A binder at this site on PTS sugar transporter subunit IIA must cover exposed hydrocarbon while accommodating the charged groups around it. Nonpolar side chains from helices and a loop lie among acidic and basic residues and a strand histidine, and burying any polar group costs hydration that new interactions must repay. All structures and outcomes described here were computed, and none was measured experimentally.

Target sequence: MDLKLADRLSPETVITNLKAREKMGAIREIAEHLVKKGLILNNEEFLRAIDNRENLESTGIGDGIAIPHAKTDAVRDLILTLAISKAGVDFEAVDGKPSHIIFMIVSPDSHKGEYIRILARLSKLVRKKGFKDRLLEARSKAEIIDVIRGLE

Starting nanobody (VHH) sequence: QVQLQESGGGLVQAGGSLRLSCAASGGTLSRYSMGWFRQAPGKEREFVAASSSRGRKTYYADSVRGRFTISRDNAKNTVYLEMNSLKPEDTAVYYCAARSSFFFEVYAEELYDFWGQGTQVTVSS

Residues are numbered sequentially along each chain, without an antibody numbering scheme. At the start, the binder's CDR2 met target L56 and E57, while CDR3 lay across target T59, I61 and the helical surface from Y115 to R127. All mutations were in the binder.

## Round 1: F102W and E105D

The CDR3 mutations F102W and E105D together decreased predicted affinity. Binder F102 had rested against target T59, I61 and S123, and binder E105 against target Y115 and I116. The variant could not be placed reliably on the target, so the effects of the larger ring and shorter acid remained unresolved. The starting design was kept.

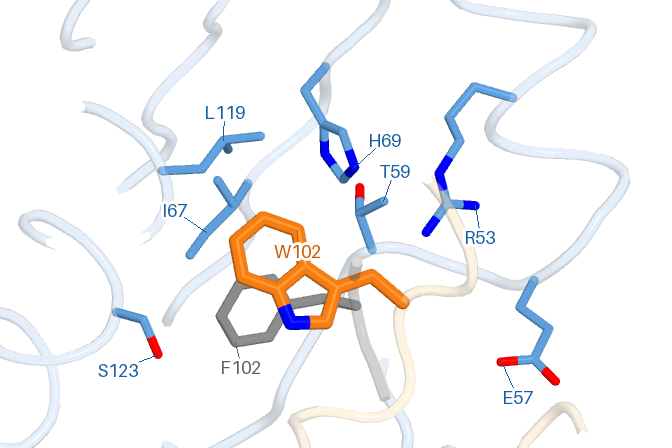
F102W near target T59, I67, H69 and S123, with the old side chain gray, the new one orange and target residues blue. Dashes in these pictures mark polar contacts in a single prediction; some don't hold up in repeat predictions, and the text doesn't count them.

## Round 2: S100I and D113L

With S100I and D113L in CDR3, predicted affinity increased. Binder S100 had only grazed target R127, with which binder D113 formed a salt bridge. Both replacements settled against target S123, binder F114 met target R127, and binder R31 paired with target D63. Nonpolar coverage of the helix apparently outweighed the lost salt bridge and a lost hydrogen bond to the target L56 backbone. Both mutations were carried forward.

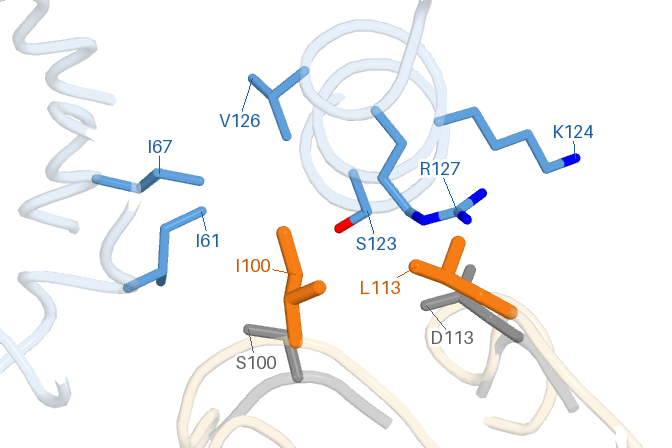
S100I and D113L beside target I61, S123, K124 and R127.

## Round 3: F103I and F104T

The CDR3 pair F103I and F104T was strongly favored by the calculation. Binder F103 had contacted target H69 and L119, and binder F104 target R53 and L56. Afterwards, I103 merely brushed target R53 and E57, T104 took over at target H69, and binder R54 hydrogen-bonded to the target V94 backbone. Removing the bulky rings may have let the loop seat differently. Both mutations were retained.

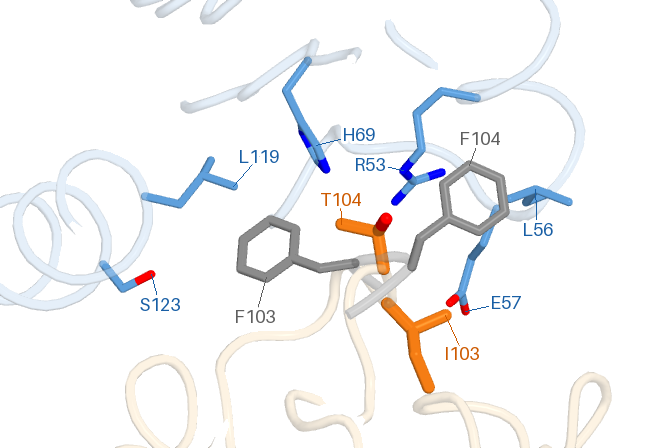
F103I and F104T near target R53, L56, H69 and L119.

## Round 4: I100Y and E105D

Combining I100Y with E105D decreased predicted affinity relative to the best design so far. The tyrosine extended the isoleucine's contacts with target I61 and S123 to V126 and R127, and aspartate preserved the glutamate's salt bridge to target K71. However, binder R54 and T104 lost their contacts with target V94 and H69, suggesting an unhelpful shift in seating. Neither mutation was kept.

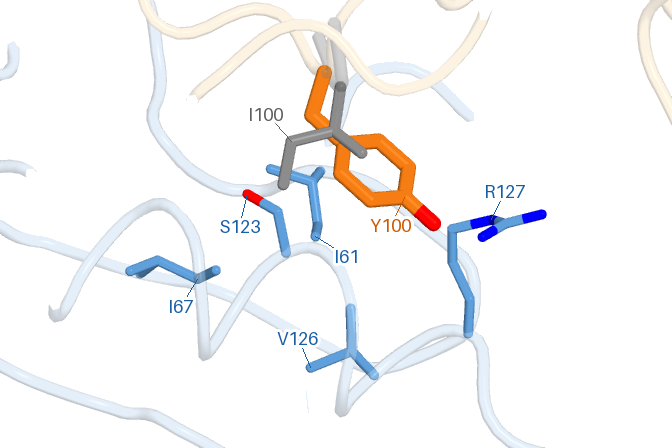
I100Y beside target I61, S123, V126 and R127.

## Round 5: Y32D and F102H

Y32D in CDR1 and F102H in CDR3 were strongly disfavored by the calculation. Binder D32 turned a marginal contact with target R127 into a salt bridge. Position 102 left target T59 and H69 and formed hydrogen bonds to target R53, E57 and S58. These may not have repaid the cost of desolvation, particularly as binder S53 and R54 lost hydrogen bonds to target E57 and V94. The pair was discarded.

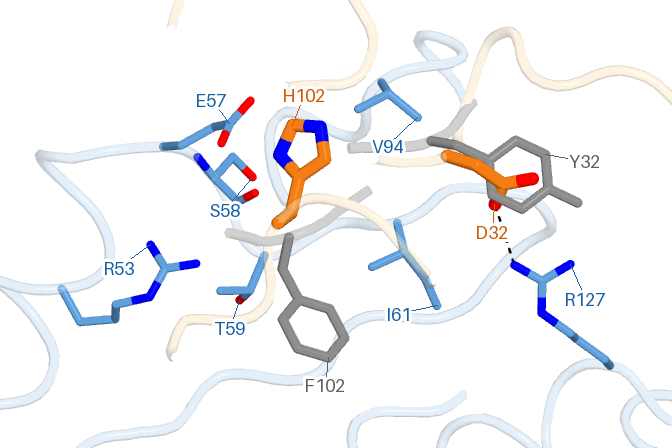
Y32D and F102H with target R53, E57, S58, V94 and R127.

## Round 6: S30L and F102Y

S30L and F102Y produced a large decrease in predicted affinity. Binder position 30, in CDR1, had no lasting contact with the target in either form. The ring at 102 moved from target T59 and H69 to E57 and V94, perhaps because the added hydroxyl fitted poorly in the former location. Both mutations were dropped.

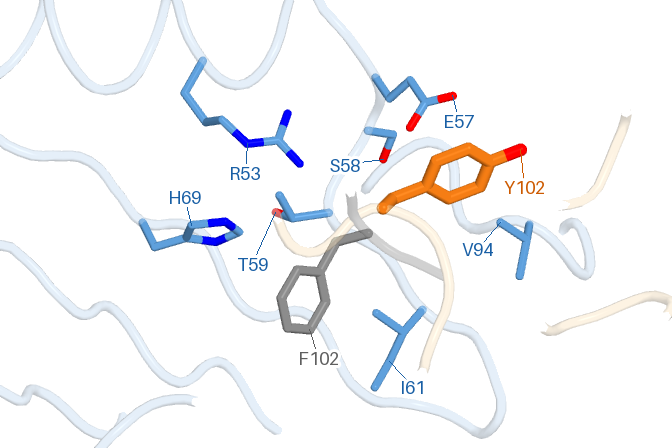
F102Y among target E57, T59, H69 and V94.

## Round 7: S52D and T104P

Predicted affinity decreased sharply with S52D and T104P. In CDR2, a serine that had lightly touched target E57 became a carboxylate beside that acid, making repulsion a likely cause. Proline preserved the threonine's contact with target H69, although it could also have constrained CDR3. Neither was adopted.

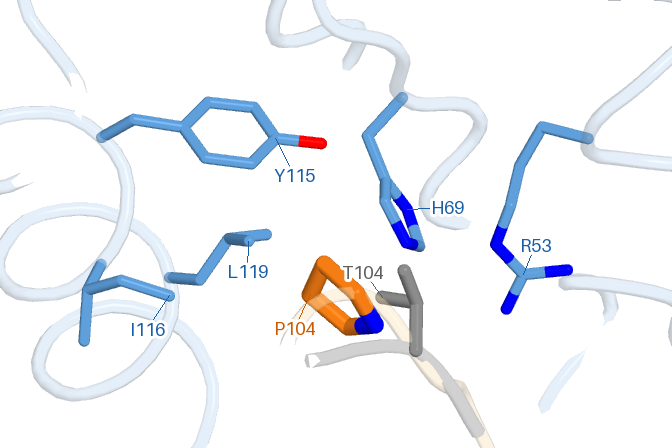
T104P near target R53, H69 and L119.

## Round 8: S101L

The single CDR3 mutation S101L increased predicted affinity. Serine had made only glancing contacts with target E57, G60, I61 and V94, whereas leucine lay against target I67, H69 and L119, probably shielding this largely nonpolar patch from water. Binder F102 and T104 gave up target H69, while binder S52 and the R54 backbone gained hydrogen bonds to target E57. This variant became the best design so far.

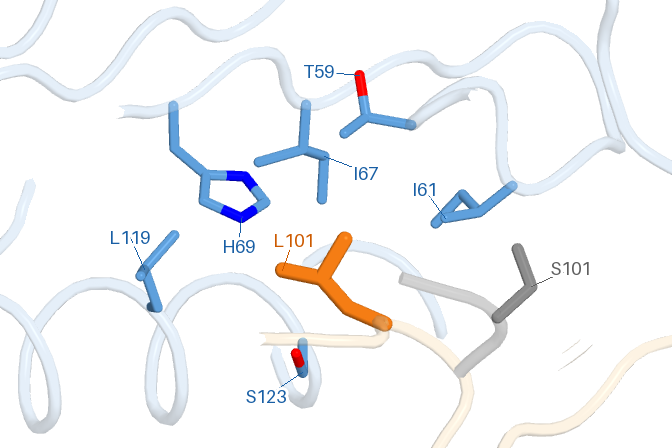
S101L near target I67, H69 and L119, with the old binder laid onto the new pose.

## Round 9: R56G and L101F

The calculation disfavored R56G together with L101F. Glycine removed the slight contact between binder position 56 and target L56. Phenylalanine kept the leucine's partners and added target I61, which binder I100 lost. The ring may have crowded its neighbor, or glycine may have loosened CDR2. The mutations were not retained.

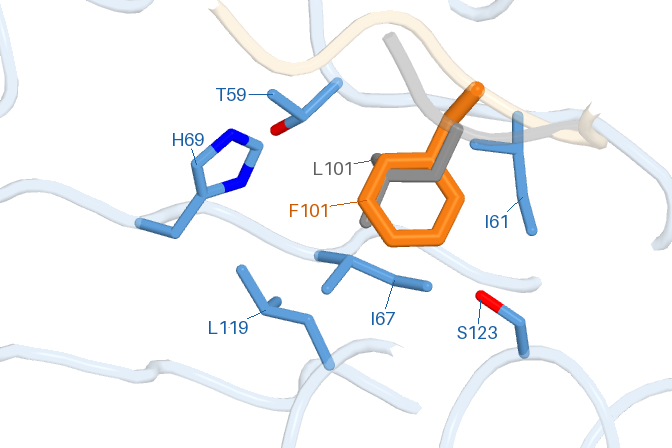
L101F against target I61, I67, H69 and L119.

## Round 10: R54T and L101D

R54T with L101D greatly decreased predicted affinity. Binder R54 had lain along target E57 and V94 and hydrogen-bonded to E57 and the E92 backbone, but threonine scarcely reached E57. Aspartate at 101 abandoned target I67, H69 and L119 and sat near the negative charge of target E57. Lost burial and repulsion both plausibly contributed, and the pair was rejected.

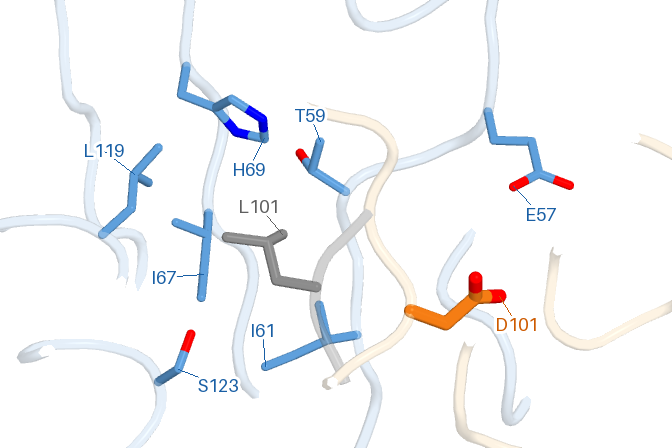
L101D with target E57, I67, H69 and L119.

## Round 11: R31M and I100Y

R31M and I100Y were heavily disfavored by the calculation. In CDR1, methionine preserved the arginine's contact with target V94 but not its salt bridges to target D63 and D95. Tyrosine again reached target V126, while binder L101 lost target L119 and binder L113 lost target K124. The ring may have displaced these neighbors, though its effect could not be separated from the loss of charge. Neither mutation was kept.

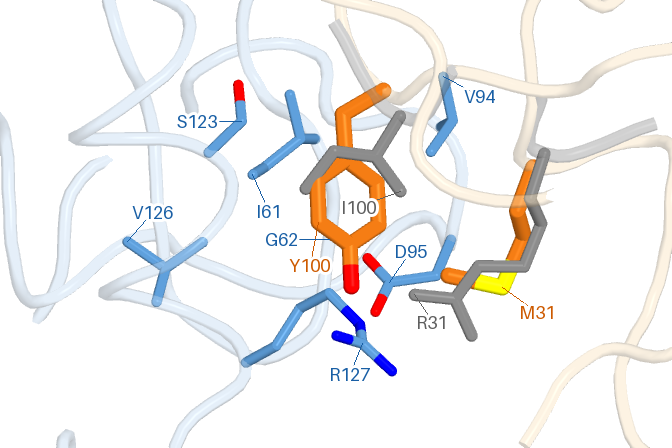
R31M and I100Y near target V94, D95, S123, V126 and R127.

## Round 12: R54H and E105D

Predicted affinity decreased when R54H was paired with E105D. Histidine, like threonine earlier, gave up the arginine's hold on target E92 and V94 and only skimmed E57, suggesting that length or charge mattered here. Binder D105 added a salt bridge to target K112 alongside that to K71, evidently without making up the difference. Both were discarded.

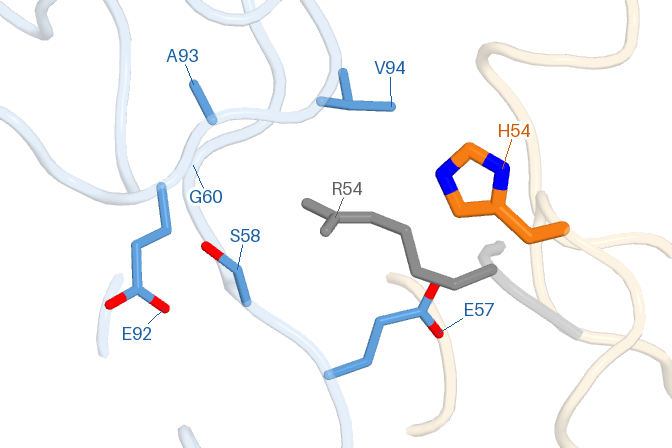
R54H near target E57, E92 and V94.

## Round 13: F102S and L111I

F102S and L111I left predicted affinity essentially unchanged. Serine kept the backbone hydrogen bond from position 102 to target R53 and added a bond to target E57, so the ring appeared dispensable in this setting. Binder I111 added target I116 to the leucine's contacts with L119 and A120, while binder R31 and R54 lost target V94. The best design so far was retained.

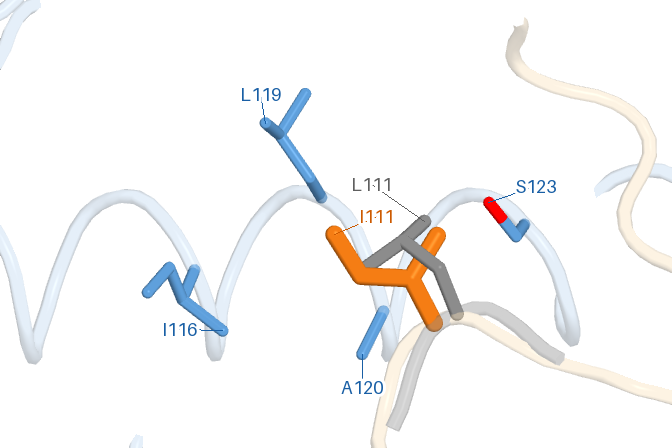
L111I beside target I116, L119 and A120.

## Round 14: S53Q and F102M

The combination of S53Q and F102M was disfavored by the calculation. Binder Q53 kept its backbone hydrogen bond to target E57 but lost the one made by the serine side chain. Methionine maintained the backbone bond to target R53 and reached target L56. The missing hydroxyl, along with lost contacts at target I61 and V94, may have outweighed that gain. The pair was dropped.

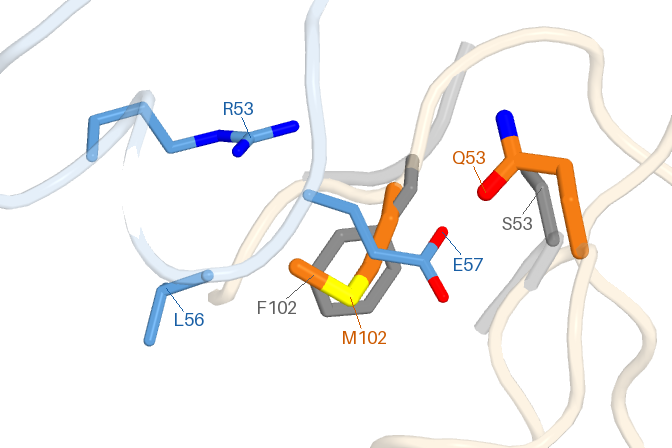
S53Q and F102M near target R53, L56 and E57.

## Round 15: K57Y and R99A

Introducing K57Y and R99A increased predicted affinity. In CDR2, tyrosine lay against target L56, which lysine had hardly touched, plausibly giving that leucine a better nonpolar partner. Binder position 99 had no persistent target contact before or after, so any contribution was probably indirect. Binder Y107 gained a hydrogen bond to target K112, and binder R31 exchanged its salt bridge with target D95 for a bond to the target I61 backbone. Both mutations were carried forward.

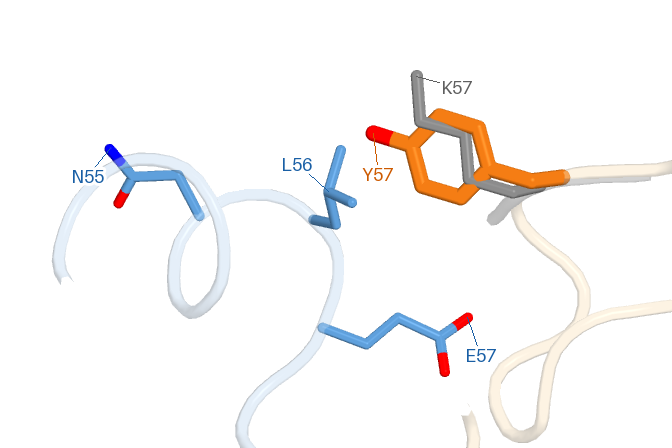
K57Y beside target N55, L56 and E57.

## Round 16: R31Y and I100V

With R31Y and I100V, predicted affinity stayed about the same. Binder Y31 rested on target V94 and D95, giving up the arginine's bonds to target I61 and D63. Valine kept target S123 and R127 but no longer reached I61. Aromatic contact may have offset these losses, suggesting that a positive charge at 31 was not essential. The mutations were not adopted.

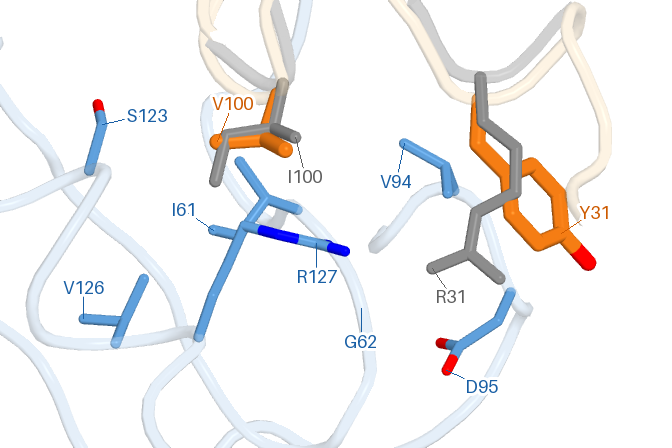
R31Y and I100V with target I61, V94, D95, S123 and R127.

## The final design and the target's preferences

The best design overall came from round 15. It carried K57Y, R99A, S100I, S101L, F103I, F104T and D113L, with a confidently modelled interface and a predicted affinity far above that of the start.

Final nanobody sequence: QVQLQESGGGLVQAGGSLRLSCAASGGTLSRYSMGWFRQAPGKEREFVAASSSRGRYTYYADSVRGRFTISRDNAKNTVYLEMNSLKPEDTAVYYCAAAILFITEVYAEELYLFWGQGTQVTVSS

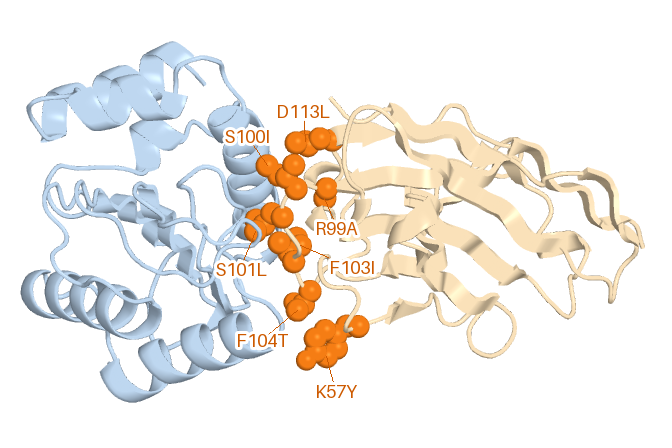
The final complex, with the target pale blue, the binder pale orange and side chains that differ from the start shown as orange spheres.

The predictions favor an aliphatic CDR3 core. Leucine at binder position 101, the only mutation tested alone, covered target I67, H69 and L119. A branched residue at 100 and leucines at 111 and 113 covered the helix from target L119 to R127, and smaller residues at 103 and 104 were preferred as a pair to phenylalanines.

Around this core, the calculations favor serines at binder 52 and 53 and arginine at 54 for hydrogen bonding to target E57, and tyrosine at 57 against target L56. Glutamate at binder 105 paired with target K71, and arginine or tyrosine at 31 covered target V94.

They argue against acids near target E57, tyrosine at binder 100, and replacing F102 with another ring or methionine. Shortening E105 never appeared in an improved design. These cautions all rest on paired mutations, but they repeatedly showed that an extra salt bridge or wider contact did not by itself ensure higher predicted affinity.